The target is the nucleoside triphosphatase NudI from Streptomycetaceae: MSANAPTGLPVTATVLITDPSDRLLIVRSARGGTWHLPGGSVEQGESPLDAARREVREEIGLNLDLSEHHLFAVEWLQATRPGRRDRLALVFAGPVLTPADTAHVVLQSDEIDDWGWQAPETALQLLHPALATRIRGPLLTPGSAHYRESRTERTPRP

The starting design is a 66-residue, three-helix minibinder: NNFFGIDLEDFEEVFEDFKDEIEDFAERYGFKSEEEFEEYLKNTYVEFNEDNDISFEEWLEIFFDQ

The predicted pose of the binder on its target:
């Protein structure tokens, strides 16, 4: 590693929250208008689970009971742009929530400008493609491997 | 053509600036071609930027930093 580079990978932690009809709770970023799962960057001094709990509380005002036994997906992502670090993304399975549980959603309006429940097919179409790809496999084939990698590949061109 | 929107030629100029990122992303995430991904990007930006508050180039920086 370069002496001038950070010594580790950035890590994000997000939460897959569902309702009894298997819809996904997704949020829309006020910065750029793309849809995501609730979550964000893991900060110094907290675990990925701590970050997931903090981000959900900050972004939508909910206090979720998350467990280290509910890891849903892990992805290593090779950087797509010069000067950016490769990163690790963790997705935790959250609890199933009812309409009563989400009656008290309060958005952090400077970061999140919309939220809602979406059927899985619709959610995968709305979510940023990197996130949609991260969760599509585990959603469609329960019990499959929960670890994946995204990397640049060279493909011959016509 | 647009009086206050994005010119089609401005999209193409920006796409050239992000050519490597577009190629890489299209391959990683299952777009049939770079052209399909470029259409996706234009449509997503136009829908988001109905109030014209950021440039396509600035928006792409945000998109690729996600």
């Amino acid at each position: 590693m370069s002496a001038n580079a950070p010594t580790g990978l950035p890590v994000t932690a997000t939460v897959l929250i569902t309702d009894p009809s298997d819809r996904l709770l997704i949020v829309r970023s006020a910065r750029g208008g793309t849809w995501h799962l609730p979550g964000g960057s893991v900060e110094q001094g907290e675990s990925p689970l701590d970050a997931a709990r903090r981000e959900v509380r900050e972004e939508i005002g909910l206090n979720l009971d998350l467990s280290e036994h509910h890891l849903f997906a892990v992805e290593w992502l090779q950087a797509t742009r010069p000067g950016r670090r490769d990163r690790l993304a963790l997705v935790f399975a959250g609890p199933v929530l009812t309409p009563a549980d989400t009656a008290h959603v309060v958005l952090q309006s400077d970061e999140i400008d919309d939220w809602g429940w979406q059927a899985p097919e619709t959610a995968l179409q709305l979510l940023h493609p990197a996130l949609a790809t991260r969760i599509r496999g585990p959603l469609l084939t329960p019990g499959s491997a929960h670890y994946r990698e995204s990397r640049t590949e060279r493909t011959p061109r016509p | 053509n647009n009086f206050f929107g994005i010119d089609l030629e401005d999209f193409e100029e920006v796409f050239e600036d992000f050519k490597d990122e577009i190629e890489d992303f299209a391959e990683r995430y299952g777009f049939k071609s770079e052209e399909e991904f470029e259409e996706y990007l234009k449509n997503t930006y136009v829908e988001f930027n109905e109030d014209n508050d950021i440039s396509f180039e600035e928006w792409l920086e945000i998109f690729f930093d996600q």

The site includes the target's A30–H36 stretch, a helix bearing P129, A130 and T133 just after H128, and arginine-rich segments at T80–R87 and R148–R154. All structures and binding outcomes here come from computational prediction, with nothing measured in the laboratory. Substitutions are always in the binder, and each variant is built on and compared with the running best, initially the starting design.

## Variant 1: E13R

What does reversing a charge in helix 1 with E13R do?

Prediction: Affinity is essentially unchanged. Neither side chain makes lasting contact with the target, so the starting design stays.

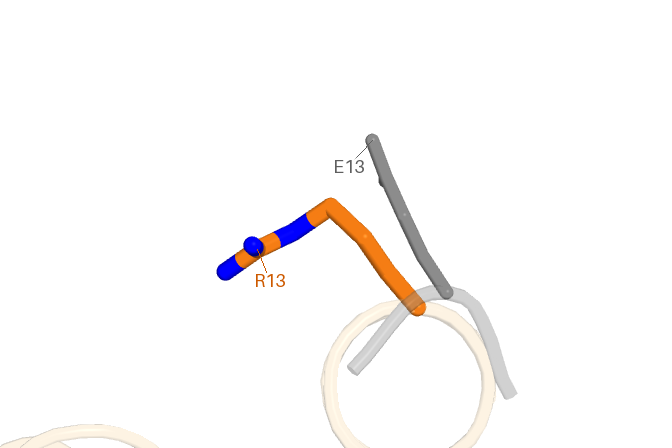
E13R, with no target residue near enough to draw; close-ups show old side chains in gray, new ones in orange and target residues in blue. Only one of the repeated predictions is pictured each time, with dashes for its possible hydrogen bonds; the text counts only contacts that most of the models share.

## Variant 2: F31I

How does F31I, in the loop after helix 1, affect binding?

Prediction: The variant is expected to be a weaker binder. Phenylalanine rests against the target's P129, and isoleucine loses that contact. Aromatic faces pair well with proline rings, and the shorter, branched side chain probably cannot reach.

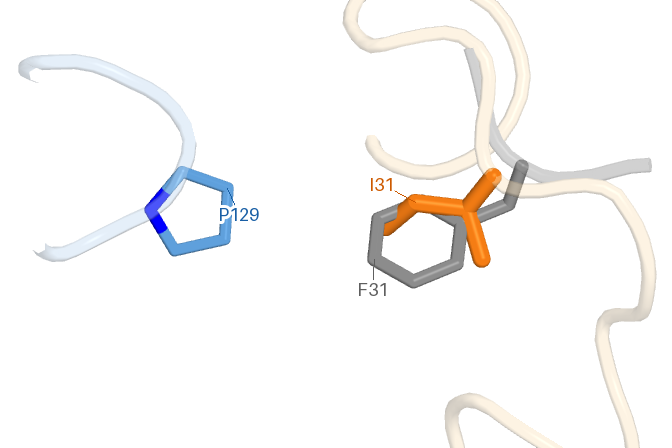
F31I beside target P129.

## Variant 3: E21Q

What follows from neutralizing a helix 1 acid with E21Q?

Prediction: Affinity holds about level. Glutamine still lies against the target's R81 but gives up the salt bridge, which apparently contributes little. E21 stays.

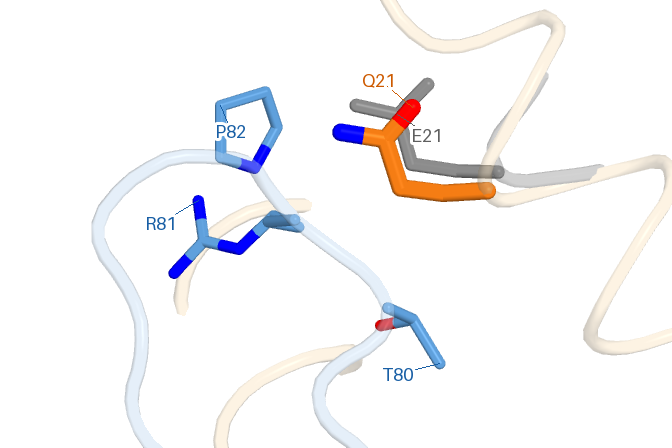
E21Q with target T80, R81 and P82.

## Variant 4: Y29L and F48S

What happens with Y29L in helix 1 and F48S in helix 2?

Prediction: Affinity falls. Of tyrosine's contacts with target P129, A130 and T133, leucine keeps only P129. Serine hydrogen-bonds to the target's G33 backbone but loses phenylalanine's contact with G32.

The binder's F25 and F31 also leave P129, and new salt bridges to target R31 and R154 evidently do not compensate. Neither substitution can be blamed individually.

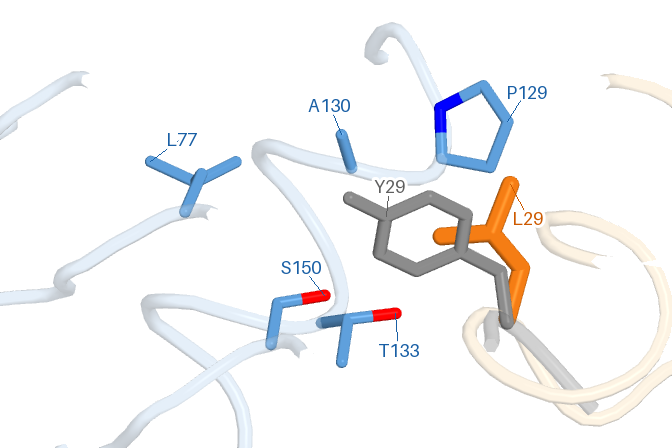
Y29L with target L77, P129, A130, T133 and S150.

## Variant 5: D7P and T44L

How does the design respond to D7P in the opening loop and T44L in helix 2?

Prediction: Affinity rises, and this becomes the running best. Neither old residue engages the target, nor does the proline, while leucine just grazes target T34.

These contacts hardly explain the gain. Proline may stiffen the loop and leucine may favor the helix, but their effects are not separated. Both are carried forward.

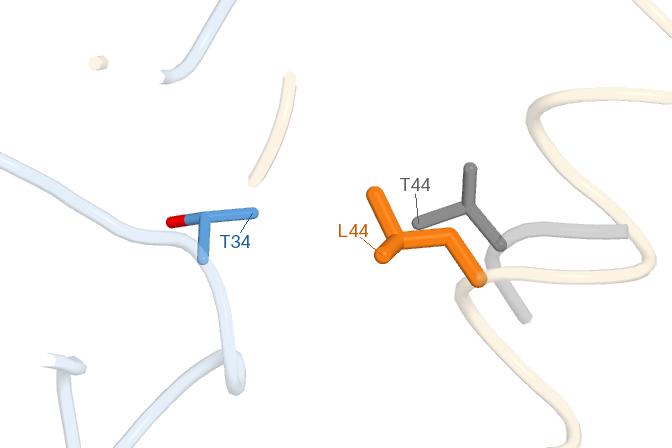
T44L beside target T34.

## Variant 6: I62F

What does an aromatic ring in helix 3, I62F, change?

Prediction: Affinity barely moves. Phenylalanine keeps isoleucine's contact with target R31 and adds G32. There seems to be room for the ring but no reward, so I62 stays.

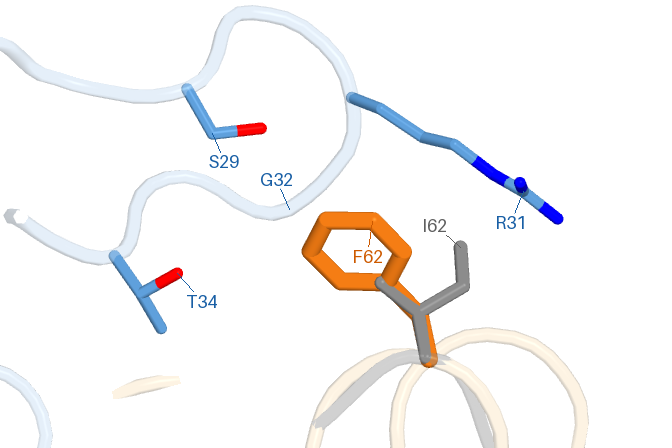
I62F with target S29, R31, G32 and T34.

## Variant 7: D20E and E61D

What comes of D20E in helix 1 together with E61D in helix 3?

Prediction: Binding is expected to be much the same. Position 20 loses its salt bridge to target R157, while position 61 turns a glancing contact with target R81 into a salt bridge. The effects may cancel or both be small, and neither substitution is kept.

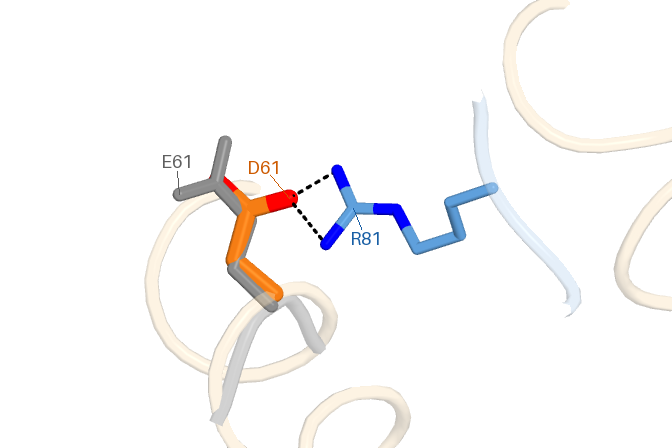
E61D beside target R81.

## Variant 8: Y40E and F48Y

How do Y40E and F48Y, both in helix 2, fare?

Prediction: Affinity falls sharply. Glutamate gives up tyrosine's contact with target P129, and the binder's F63 loses that proline too. Y48 still covers target R31–G33 and adds hydrogen bonds to the backbone of A30 and G32.

Uncovering P129 is a plausible cause, although the pairing leaves each substitution's share unknown.

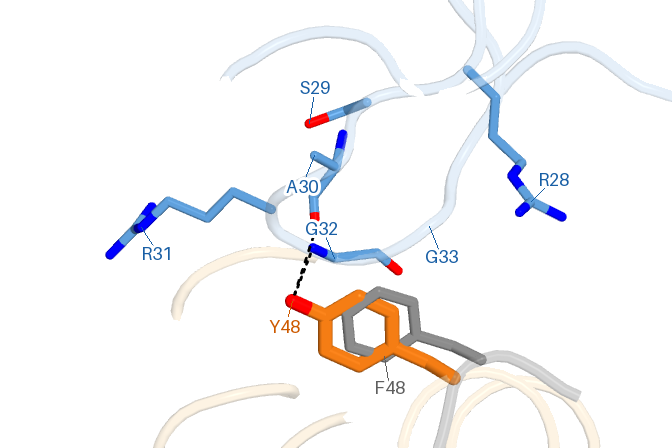
F48Y with target R28 through G33.

## Variant 9: F31L and E61K

What is the effect of combining F31L with the charge reversal E61K?

Prediction: Affinity decreases. Leucine, like isoleucine earlier, loses the ring's contact with target P129. Lysine only brushes target R81, as glutamate did. The lost proline contact could suffice as an explanation, though charge repulsion may contribute.

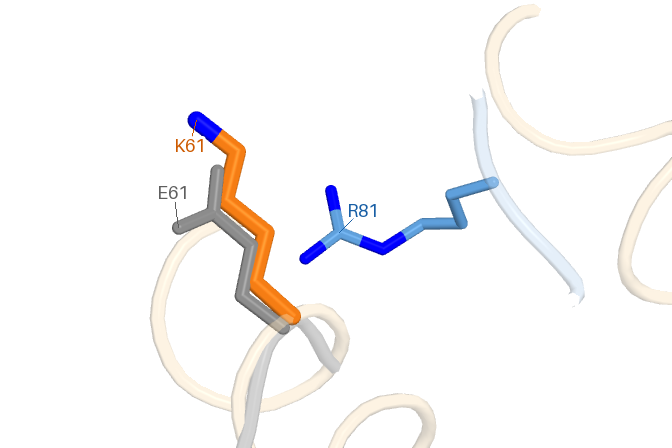
E61K beside target R81.

## Variant 10: F48E

What does F48E do on its own?

Prediction: A weaker binder is expected. Glutamate forms a salt bridge with the target's R28 but touches only G33 of the R31–G33 stretch that phenylalanine covered. The binder's F63 also loses target T34, and Q66 loses target H36.

Glycines leave the backbone exposed, which probably suits a flat ring better than a charged group.

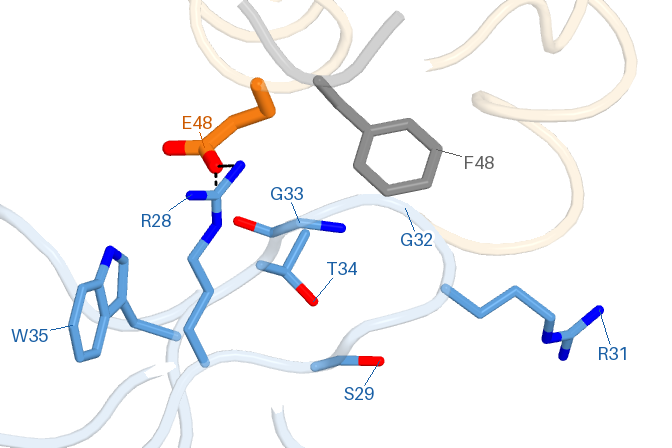
F48E with target R28, S29 and R31 through W35.

## Variant 11: E23D and F63Y

Where do E23D in helix 1 and F63Y in helix 3 leave the design?

Prediction: Affinity drops. The shorter acid loses salt bridges to target R154 and R157, and neighboring D24 loses its hydrogen bond to target T152. Tyrosine retains phenylalanine's contacts with target T34 and H128 but not P129. Both substitutions are chemically conservative, and either could be responsible.

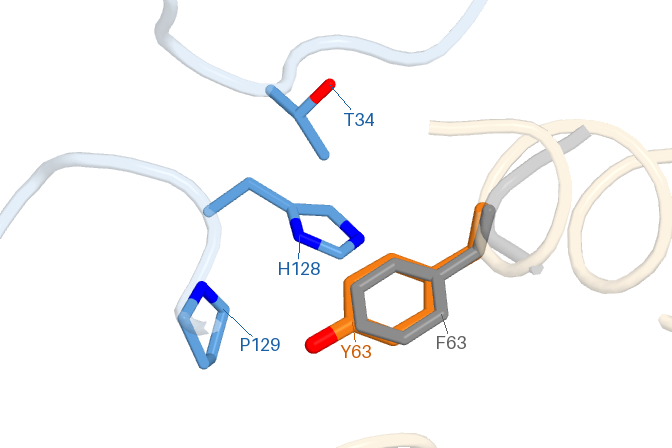
F63Y with target T34, H128 and P129.

## Variant 12: D24N and F48I

What results from pairing D24N in helix 1 with F48I?

Prediction: The variant is expected to bind more weakly. Asparagine still touches target T152 but loses the hydrogen bond to it and the contact with T80. Isoleucine reaches only G33 of the target's R31–G33. This echoes F48E and suggests that hydrophobicity alone cannot replace the ring, though D24N may share the cost.

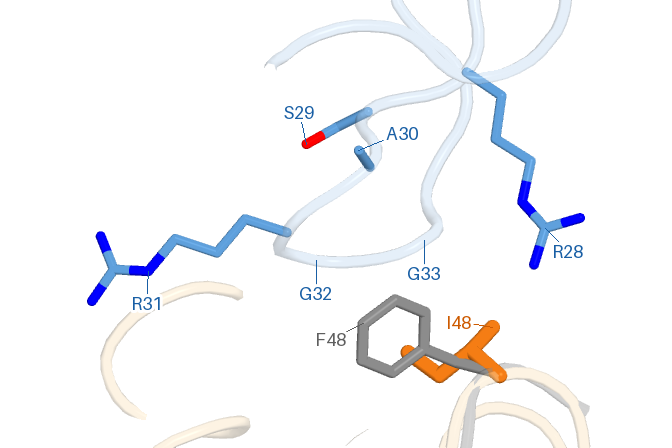
F48I with target R28 through G33.

## Variant 13: F31V and I62L

How do the aliphatic substitutions F31V and I62L perform together?

Prediction: Affinity falls. Leucine preserves isoleucine's contact with target R31, but valine misses target P129, and the binder's Y40 loses it as well. Position 31 is the likelier cause, given the similar loss with F31I alone.

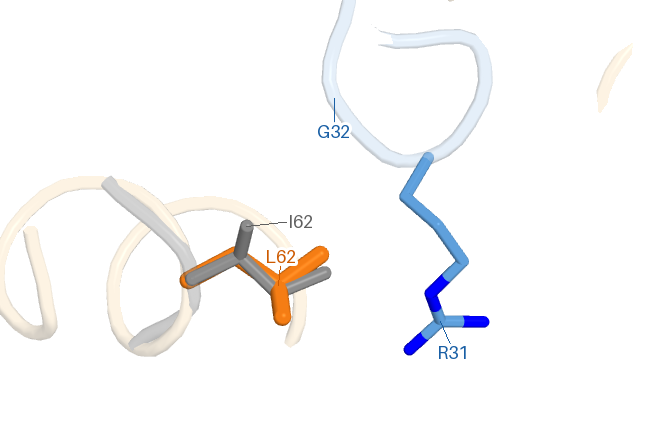
I62L with target R31 and G32.

## Variant 14: F18W and E27P

What do F18W and E27P, both in helix 1, bring?

Prediction: Affinity shows no clear change. Tryptophan lies more fully against target R81 than phenylalanine did, while proline drops glutamate's contact with target E153.

The binder's D17 and D20 gain salt bridges, but its R28 loses hydrogen bonds to target Q78 and T152. These shifts may offset each other, and the running best stays.

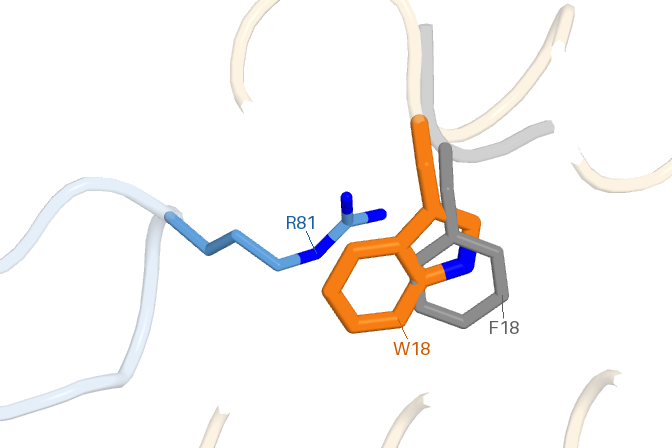
F18W beside target R81.

## Variant 15: F63H

What happens when F63H puts a smaller, polar ring in helix 3?

Prediction: Affinity decreases steeply. Histidine keeps the contact and backbone hydrogen bond with target H128 but loses T34 and P129. The binder's Q66 also lets go of target H36. Phenylalanine's larger nonpolar face seems needed to bridge these two parts of the site.

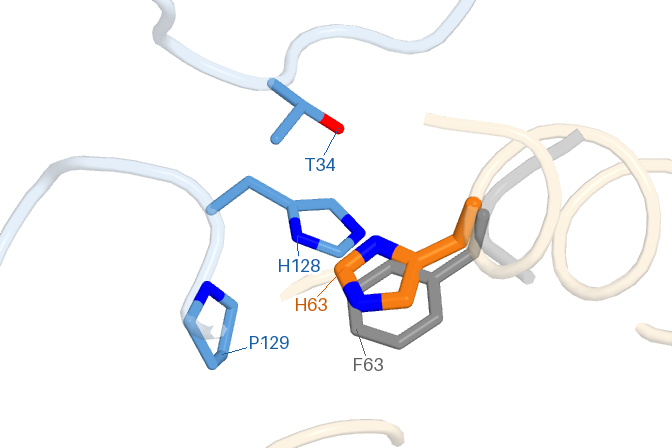
F63H with target T34, H128 and P129.

## Variant 16: Y29N

How does Y29N, at the end of helix 1, affect the design?

Prediction: Affinity increases, making this the running best. Asparagine keeps tyrosine's contact with target P129 and hydrogen-bonds to T133, which tyrosine only touched. The binder's F25 takes over the contact with target A130, although its R28 loses hydrogen bonds to target Q78 and T152.

A small amide probably suits threonine's hydroxyl, offering a bond that the leucine tried earlier cannot make. Y29N is carried forward.

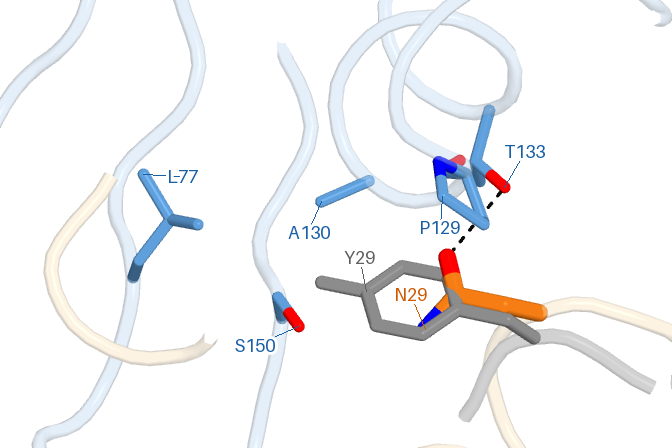
Y29N with target L77, P129, A130, T133 and S150.

## Variant 17: D24I

What does replacing an acid with a hydrophobic residue, D24I, do?

Prediction: Affinity stays roughly where it was. Aspartate's hydrogen bond to target T152 and salt bridge to R154 give way to nonpolar contacts with T80, T152 and R154. The binder's E23 picks up the R154 salt bridge, perhaps compensating. D24 stays.

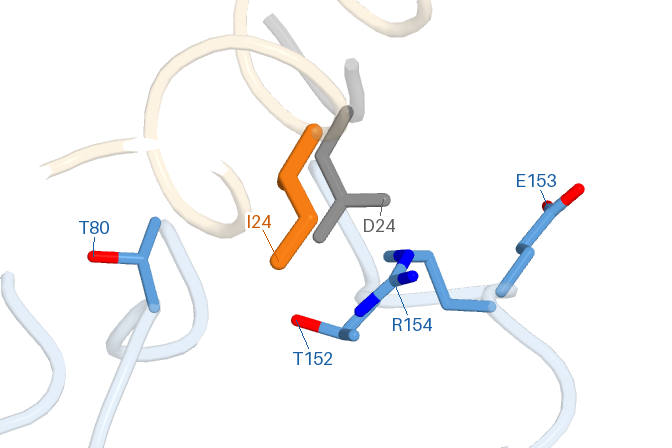
D24I with target T80, T152, E153 and R154.

## Variant 18: F63Q

How does a flexible amide, F63Q, compare with the ring?

Prediction: A much weaker binder is expected. Only the backbone hydrogen bond to target H128 survives, and the side-chain contacts with T34, H128 and P129 disappear. As with histidine, the lost nonpolar surface is the likely cause.

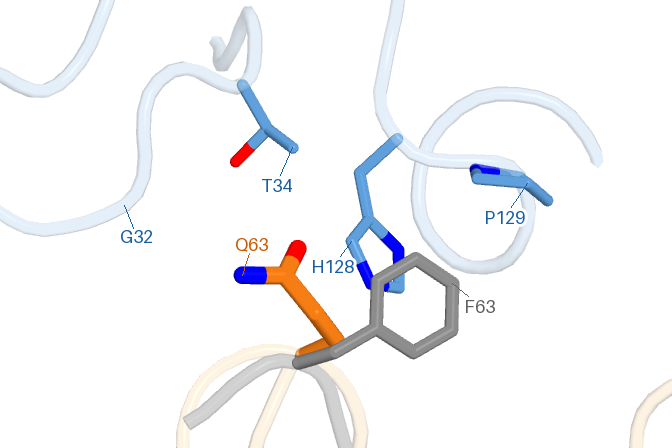
F63Q with target G32, T34, H128 and P129.

## What the target wants

The best design is variant 16, carrying D7P, T44L and Y29N: NNFFGIPLEDFEEVFEDFKDEIEDFAERNGFKSEEEFEEYLKNLYVEFNEDNDISFEEWLEIFFDQ

Its interface is modelled with confidence, and its predicted affinity is far above that of the starting design.

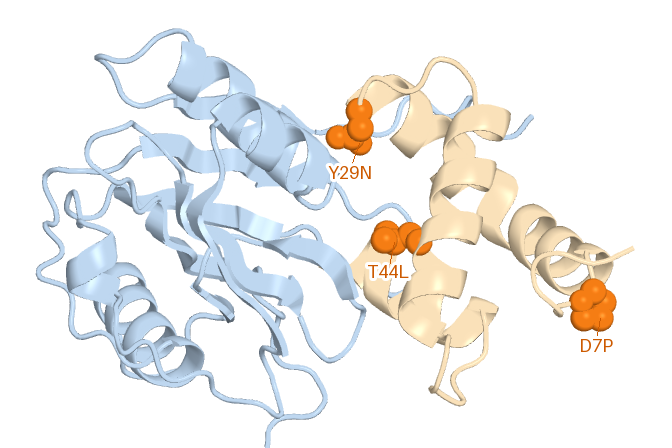
The final complex, with the target in pale blue, the binder in pale orange and side chains that differ from the start as orange spheres.

The predictions favor an aromatic cluster around the target's P129, formed by binder F25, F31, Y40 and F63. The evidence is clearest for phenylalanine at 63, spanning target T34, H128 and P129, and at 31. Beside this cluster they favor a small hydrogen-bonding side chain, N29, facing target T133.

Across the target's R31–G33, they favor the flat ring of binder F48. Binder W59 and Q66 add hydrogen bonds to target G32 and H36, though neither was varied. P7 and L44 are favored as a pair, for reasons that remain unclear.

Binder acids complement the target's arginines, but positions 21 and 24 each tolerate losing their charge, and 62 accepts a larger hydrophobic residue. The predictions argue against aliphatic residues at 31, polar residues at 63, and giving up ring contacts at 48 for a salt bridge.